# Side-chain replacements in a minibinder for a DUF5004 protein

The target was a DUF5004 domain-containing protein from Paenimyroides.

Target sequence: MKKLITLIFLTLICNAVNAQEINMVGQWKVKEIISPKAVENDNIRNMMNGLSESTFHLEQDNSIKITSLNPTEGFRYFTMMANDAIWNFKDNKLTLADKKSKRLIMKVSVSIKDGKTIFTFDETNLVVEVAKTE

Starting binder sequence: MTEKEIKVIIRAIKIANSVLRDTSEEFKDLILEYFGMLHNLKKNGKATKKEKEVLRFIFTTAMQYLAENDEDPEEYEELREAWEKIEKE

A model of the two together, with the target as the first chain:
């Protein structure tokens, strides 16, 4: 019991340190969708099929583009939320805001678990494993 | 339903989400449902009664926010016109 608690605590510390050092500029490919139990909604499944083959492009100028090898219609609507968005990364949180209005669109918590980078989309309960491809 | 109308609905969703994101965990789960609704709206061409109830909530929330906080009346009118058309159908 005490060894498990100690390991959990050390893991949390390591994740915090690594997140502070992550260079977010680059291409982040979705490797796996870590969702709640099986999704029974066909429309949500349609969006998730596109997300499963997607890449988040975070540019040096703070622009963002989200692409997919399987751009399903539900996925396309999901990506339209990020149209004309700017990203910022601070305190392990990636935020997307509308460039014109500055209204906050989305918050993504970034963490490292077992050497894997995890994006948690605060507004949608989506959790994905990503890997930087460059 | 046209691509222009879908874009207006997405804008309404963005505004409504900005109001609701910190008020209820229940509403966090709804944003994925909204994208599924858009797919059905595009395919079917018009909203069902249940979809109209969801859209009414979205548009009412967004328009109330704009009326209370926004200096851009054109955005409010664009949402109002789109909602009126959807409700009429």
């Amino acid at each position: 019991m005490k060894k498990l608690i100690t390991l959990i605590f050390l893991t949390l510390i390591c994740n915090a340190v690594n997140a502070q050092e992550i260079n977010m500029v680059g291409q982040w490919k979705v490797k796996e969708i870590i969702s709640p139990k099986a999704v029974e909604n066909d429309n949500i499944r349609n969006m998730m099929n596109g997300l499963s083959e997607s890449t988040f492009h975070l540019e040096q100028d703070n622009s963002i583009k989200i692409t997919s090898l399987n751009p399903t219609e539900g996925f396309r609507y999901f990506t339209m939320m990020a149209n004309d968005a700017i990203w910022n990364f601070k305190d392990n949180k990636l935020t997307l805001a509308d460039k014109k209005s500055k209204r906050l669109i989305m918050k993504v918590s970034v963490s490292i678990k077992d050497g894997k980078t995890i994006f948690t989309f605060d507004e949608t309960n989506l959790v994905v494993e990503v890997a930087k491809t460059e | 339903m046209t691509e222009k109308e879908i874009k207006v609905i997405i804008r309404a969703i963005k505004i409504a989400n900005s109001v609701l994101r910190d008020t209820s965990e229940e509403f966090k789960d709804l944003i994925l449902e909204y994208f599924g609704m858009l797919h059905n709206l595009k395919k079917n061409g018009k909203a069902t009664k249940k979809e109209k109830e969801v859209l009414r909530f979205i548009f009412t929330t967004a328009m109330q926010y704009l009326a209370e906080n926004d200096e851009d009346p054109e955005e409010y009118e664009e949402l109002r016109e789109a909602w009126e058309k959807i409700e009429k159908e």

Every structure and binding effect described here was predicted by computer rather than measured.

## Leu38 to Phe

With Leu38 to Phe installed, the mutant was predicted to bind about as well as the starting design, which remained the baseline. Both side chains rested against target Tyr77 from the binder's second helix, so the ring found no new partner. Elsewhere, binder Ile13 and Ile31 picked up contacts, while binder Lys14 lost its hydrogen bond to the backbone of target Met81.

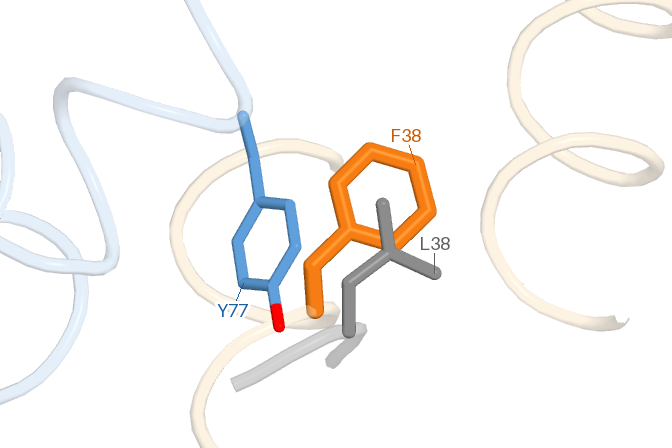
Leu38 to Phe beside target Tyr77, with the old side chain gray, the new one orange and the target's residues blue. Here and below, any dashes link polar atoms that lie close in one sampled model; only those that persist from model to model count as bonds in the text.

## Glu75 to Tyr

The model reported impaired binding for Glu75 to Tyr, and the replacement was dropped. Glu75, in the binder's fourth helix, had formed a salt bridge with target Arg103. The mutant could not be placed reliably on the target, but neutral tyrosine cannot supply that charge pairing, a likely reason for the decline.

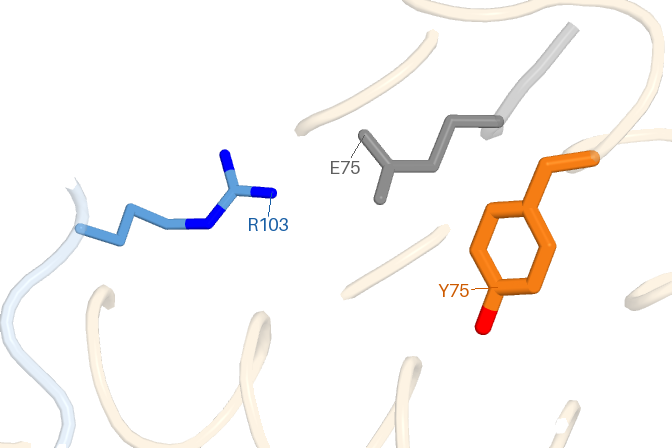
Glu75 to Tyr, shown with target Arg103.

## Lys28 to Ala and Leu66 to Val

Swapped into the baseline, Lys28 to Ala and Leu66 to Val weakened predicted binding, and neither was kept. Binder Lys28 had lain along target Asp122 and Glu123, an acidic loop well suited to a long, positive side chain. Leu66, in the third helix, only grazed target Arg103. Shortening the lysine was a plausible cause, but the mutant's placement was uncertain and the replacements were not tested separately.

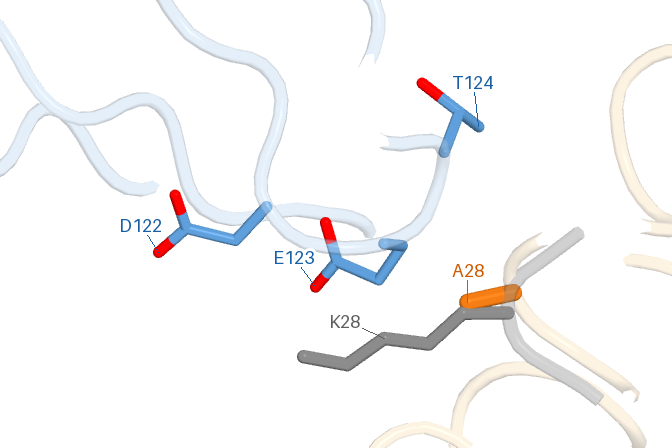
Lys28 to Ala near target Asp122, Glu123 and Thr124.

## Lys14 to Met

Carrying Lys14 to Met, the design emerged as a roughly equivalent binder in the model, leaving the baseline unchanged. From the first helix, lysine had touched target Met81 and hydrogen-bonded to the backbone of Met80 and Met81. Methionine gave up those bonds, kept the Met81 contact and reached target Ile105. Nonpolar contact apparently made up for the polar loss.

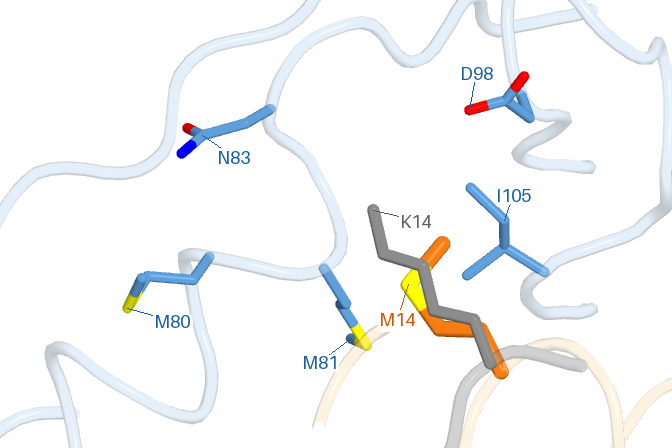
Lys14 to Met among target Met80, Met81, Asn83, Asp98 and Ile105.

## Leu32 to Gln and Asn40 to Leu

For Leu32 to Gln with Asn40 to Leu, the computed result was poorer binding, so the baseline stood. Both sites lay in the second helix, where Leu32 had nestled against target Thr124 and Leu126, and Asn40 had just brushed target Asn43. No dependable arrangement emerged for the mutant. A polar amide may have suited the leucine's greasy surroundings poorly, although the change at position 40 could also have contributed.

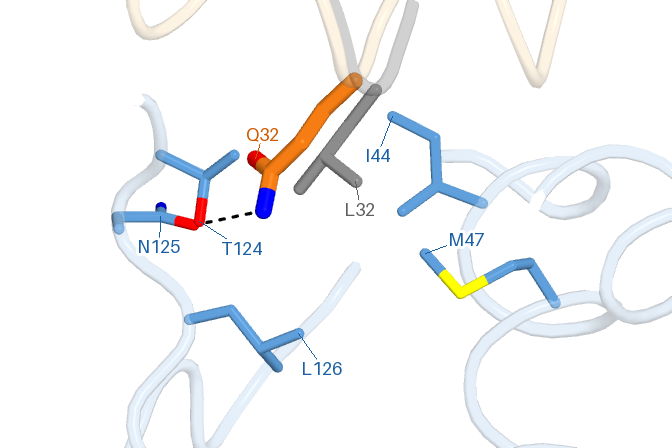
Leu32 to Gln with target Ile44, Met47, Thr124, Asn125 and Leu126.

## Ile10 to Val

Introducing Ile10 to Val left predicted binding essentially unaltered, and isoleucine was retained. The shorter valine still met target Met80 from the first helix, while binder Ile6 gained contact with Met80 and binder His39 with target Tyr77. Either branched, nonpolar side chain seemed adequate here.

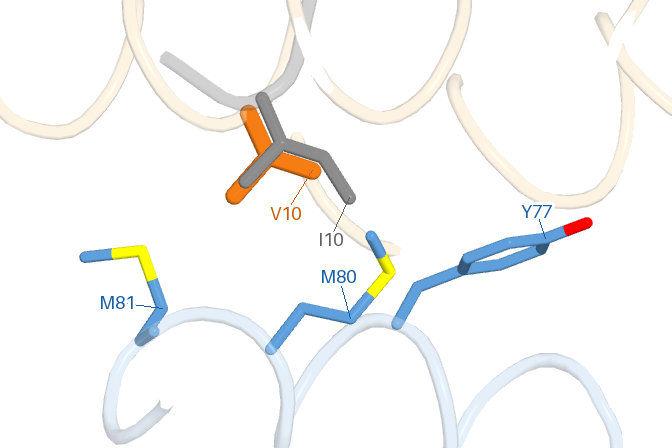
Ile10 to Val beside target Tyr77, Met80 and Met81.

## Leu32 to Thr and Leu66 to Ile

With Leu32 to Thr and Leu66 to Ile in place, the mutant was predicted to be an inferior binder and was set aside. Its position on the target was unresolved. Threonine, shorter and more polar than leucine, might have covered target Thr124 and Leu126 less well. Binder Leu66 had hardly met target Arg103, but its replacement could have disturbed the binder's own helix, so the cause stayed open.

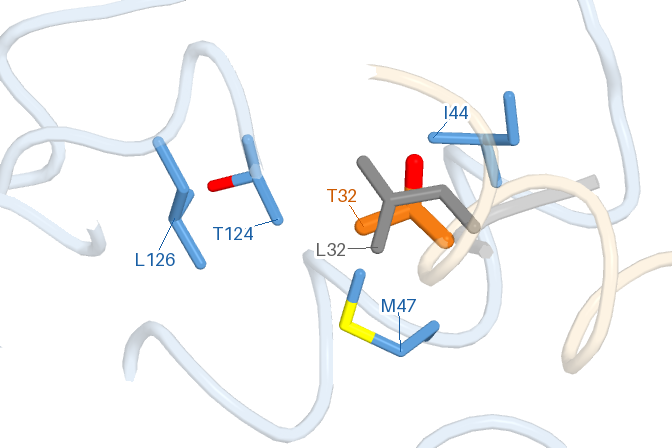
Leu32 to Thr with target Ile44, Met47, Thr124 and Leu126.

## Glu75 to Arg

The prediction for Glu75 to Arg was weaker binding, and glutamate stayed. The replacement put a positive charge where the binder had paired with positive target Arg103, and the model found no trustworthy fit. Since neutral tyrosine had also fared worse, loss of the salt bridge offered a simpler explanation than repulsion alone.

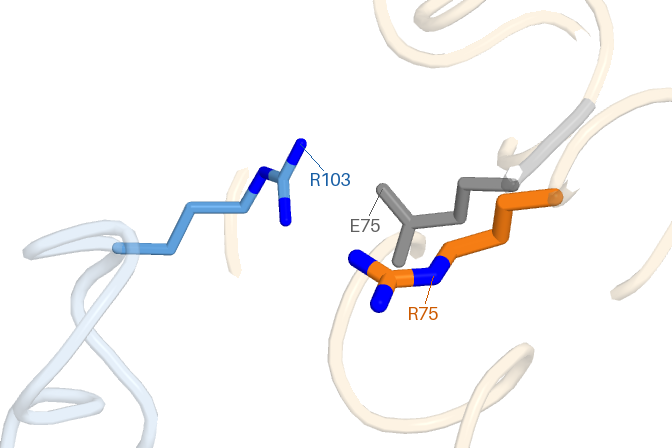
Glu75 to Arg, shown with target Arg103.

## Glu3 to Lys and Glu75 to Tyr

Placed together in the baseline, Glu3 to Lys and Glu75 to Tyr sharply impaired modelled binding and were discarded. Glu3, early in the first helix, had formed a salt bridge with target Arg76, as Glu75 had with Arg103. The mutant lacked both acids and could not be positioned with confidence. It fell further than Glu75 to Tyr alone, suggesting that the charge reversal near Arg76 added its own penalty.

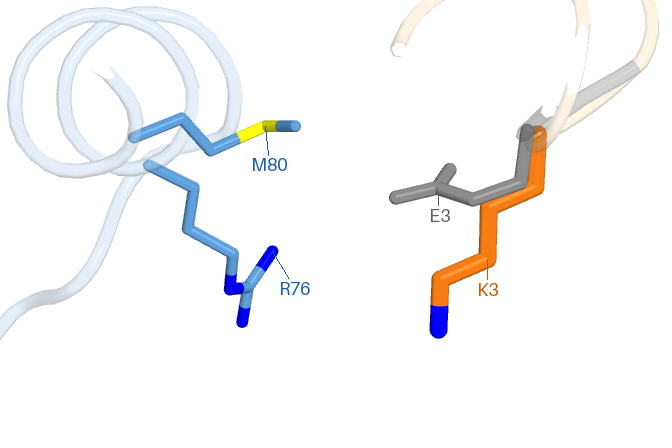
Glu3 to Lys near target Arg76 and Met80.

## Ser18 to Ala

The mutant bearing Ser18 to Ala was expected to bind much like the baseline, which was kept. Serine, in the first helix, had skimmed target Arg103 and Leu104, and alanine skimmed only Leu104. The hydroxyl appeared to contribute little at this fringe position.

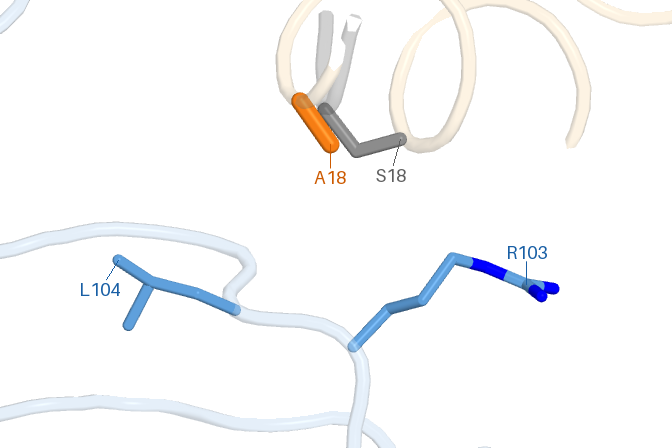
Ser18 to Ala beside target Arg103 and Leu104.

## Glu33 to Leu

Modelling of Glu33 to Leu indicated impaired binding, so it was not carried forward. Glu33, in the second helix, had made only glancing contact with target Ile44, and the mutant had no reliable placement. The contacts did not explain the decline.

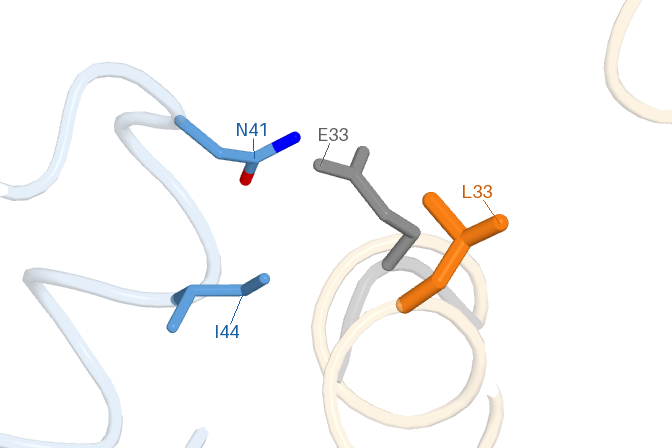
Glu33 to Leu near target Asn41 and Ile44.

## Leu32 to Trp

Swapping in Leu32 to Trp made little difference to predicted binding, and the baseline kept leucine. Tryptophan preserved the contacts with target Thr124 and Leu126, extended to Met47 and Phe78, and hydrogen-bonded to Thr124. Meanwhile, binder Ile31 lost touch with Thr124. The site evidently had room for a large ring, but a wider reach brought no clear benefit.

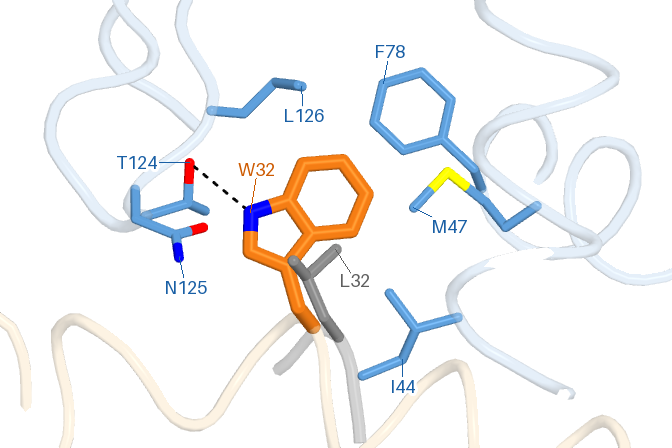
Leu32 to Trp among target Ile44, Met47, Phe78, Thr124, Asn125 and Leu126.

## His39 to Ile

With His39 to Ile installed, the mutant was predicted to be a far superior binder and became the baseline. Histidine, in the second helix, had leaned on target Asn43 and Glu73 and hydrogen-bonded to Glu73. Isoleucine lost that bond but fitted against Asn43, Asn46, Glu73, Gly74 and Tyr77. Binder Leu32 also gained contact with target Met47, and binder Arg21 with target Glu123.

Glycine's lack of a side chain can leave a hollow on a helix surface. Filling the space by Gly74 and the Tyr77 ring with a branched hydrocarbon was probably worth more than the hydrogen bond.

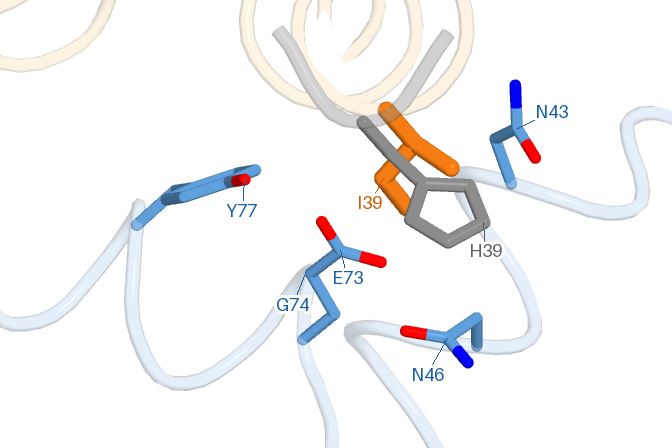
His39 to Ile among target Asn43, Asn46, Glu73, Gly74 and Tyr77.

## Lys14 to Arg and Lys42 to Arg

For Lys14 to Arg with Lys42 to Arg, the model returned improved binding, and both joined Ile39 in the baseline. In the Ile39 design, binder Lys14 had contacted target Met81 and Ile105 and formed a salt bridge with Asp98. Arginine retained these, while the backbone hydrogen bond moved from target Met81 to Asn83. Either residue at binder position 42 made only faint contact with target Glu73 and Tyr77.

Elsewhere, binder Ile13 gained contact with target Met81, and binder Ile31 with target Glu123. Arginine's broad charged tip may have suited the site near Asp98, but neither replacement could be credited alone.

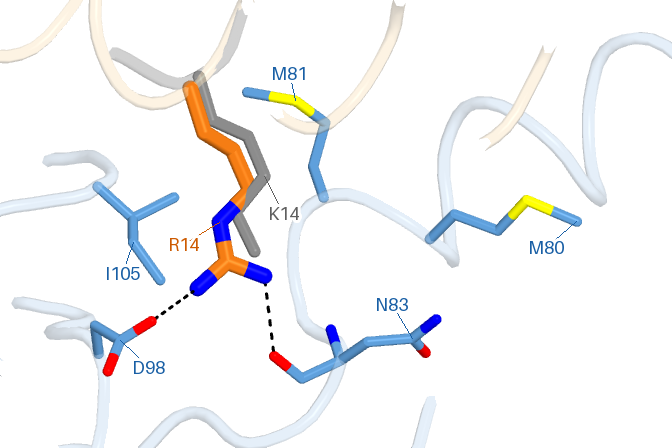
Lys14 to Arg among target Met80, Met81, Asn83, Asp98 and Ile105.

## Ile31 to Asn

Added to the baseline, Ile31 to Asn boosted predicted binding and was adopted. Isoleucine, in the second helix, had rested on target Glu123 and Thr124, whereas asparagine hydrogen-bonded to the Glu123 backbone. A small amide plausibly matched this polar loop better than a hydrocarbon did. The gain came even though binder Asn17 lost its hydrogen bond to the backbone of target Ile105.

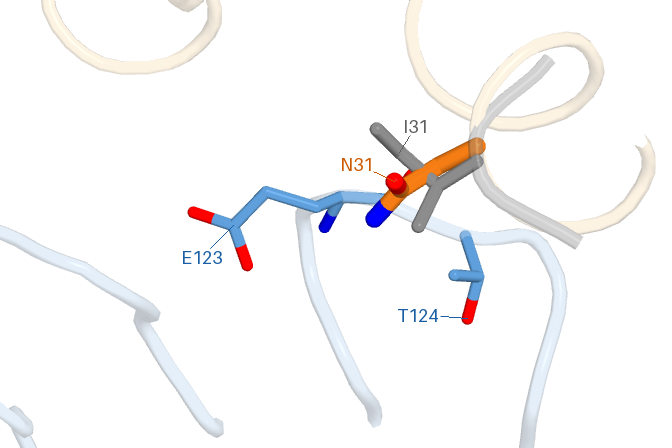
Ile31 to Asn beside target Glu123 and Thr124.

## Asp29 to Lys and Phe35 to Tyr

With Asp29 to Lys and Phe35 to Tyr installed, the design was computed to be a superior binder and became the baseline. Both sites lay in the second helix. Asp29 had hydrogen-bonded to target Asn125; lysine found no stable partner, but binder Lys28 took up a bond to Asn125. Tyr35 kept phenylalanine's contacts with target Tyr77, Phe78 and Met81 and added Met47. Binder Arg21 also came near the like charge of target Lys107.

Fuller coverage of the nonpolar patch may have helped, as may extra positive charge near the acidic loop. The paired test could not distinguish these effects.

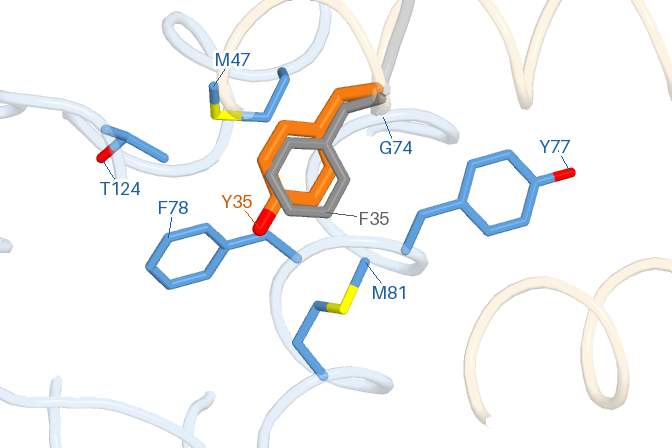
Phe35 to Tyr among target Met47, Gly74, Tyr77, Phe78, Met81 and Thr124.

## The resulting design

The best design combined Lys14 to Arg, Asp29 to Lys, Ile31 to Asn, Phe35 to Tyr, His39 to Ile and Lys42 to Arg. It was predicted to bind far better than the starting design, with a confidently modelled interface.

Final binder sequence: MTEKEIKVIIRAIRIANSVLRDTSEEFKKLNLEYYGMLINLRKNGKATKKEKEVLRFIFTTAMQYLAENDEDPEEYEELREAWEKIEKE

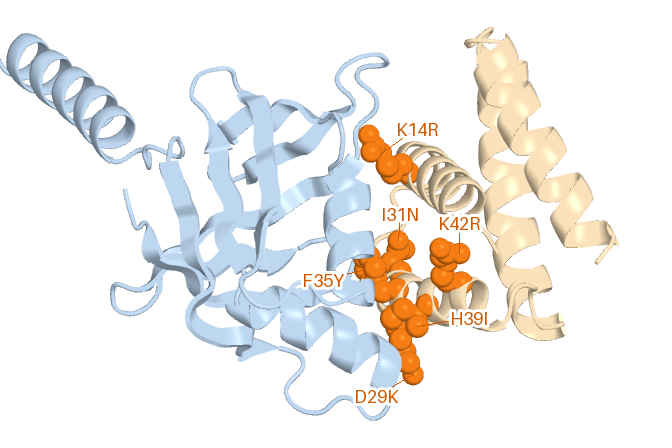
The final complex, with the target pale blue, the binder pale orange and side chains that differ from the start as orange spheres.

## What this target wants from a binder

The predictions favored nonpolar coverage of the target's helical face around Met47, Tyr77, Phe78, Met80 and Met81. Binder Ile6, Ile10, Ile13, Leu38 and the ring of Tyr35 supplied much of it. The largest single gain came from isoleucine at binder position 39, beside target Gly74 and Tyr77. At position 32, facing target Thr124 and Leu126, leucine and tryptophan served about equally.

Around that core, the predictions favored acids at binder positions 3 and 75, opposite target Arg76 and Arg103. Long basic side chains at positions 14, 21 and 28 met target Asp98 and the Glu123 loop, although methionine was tolerated at 14 and arginine was tested only in a pair. Asparagine was preferred to isoleucine at 31, though its backbone hydrogen bond was not evident in the final model.

The predictions argued against removing the acid at binder position 75, reversing the charge at 3 alongside it, or putting leucine at 33. More tentatively, since these came only in pairs, they disfavored shortening Lys28 or making position 32 polar. Extra bulk at 32 or 38 offered no predicted advantage.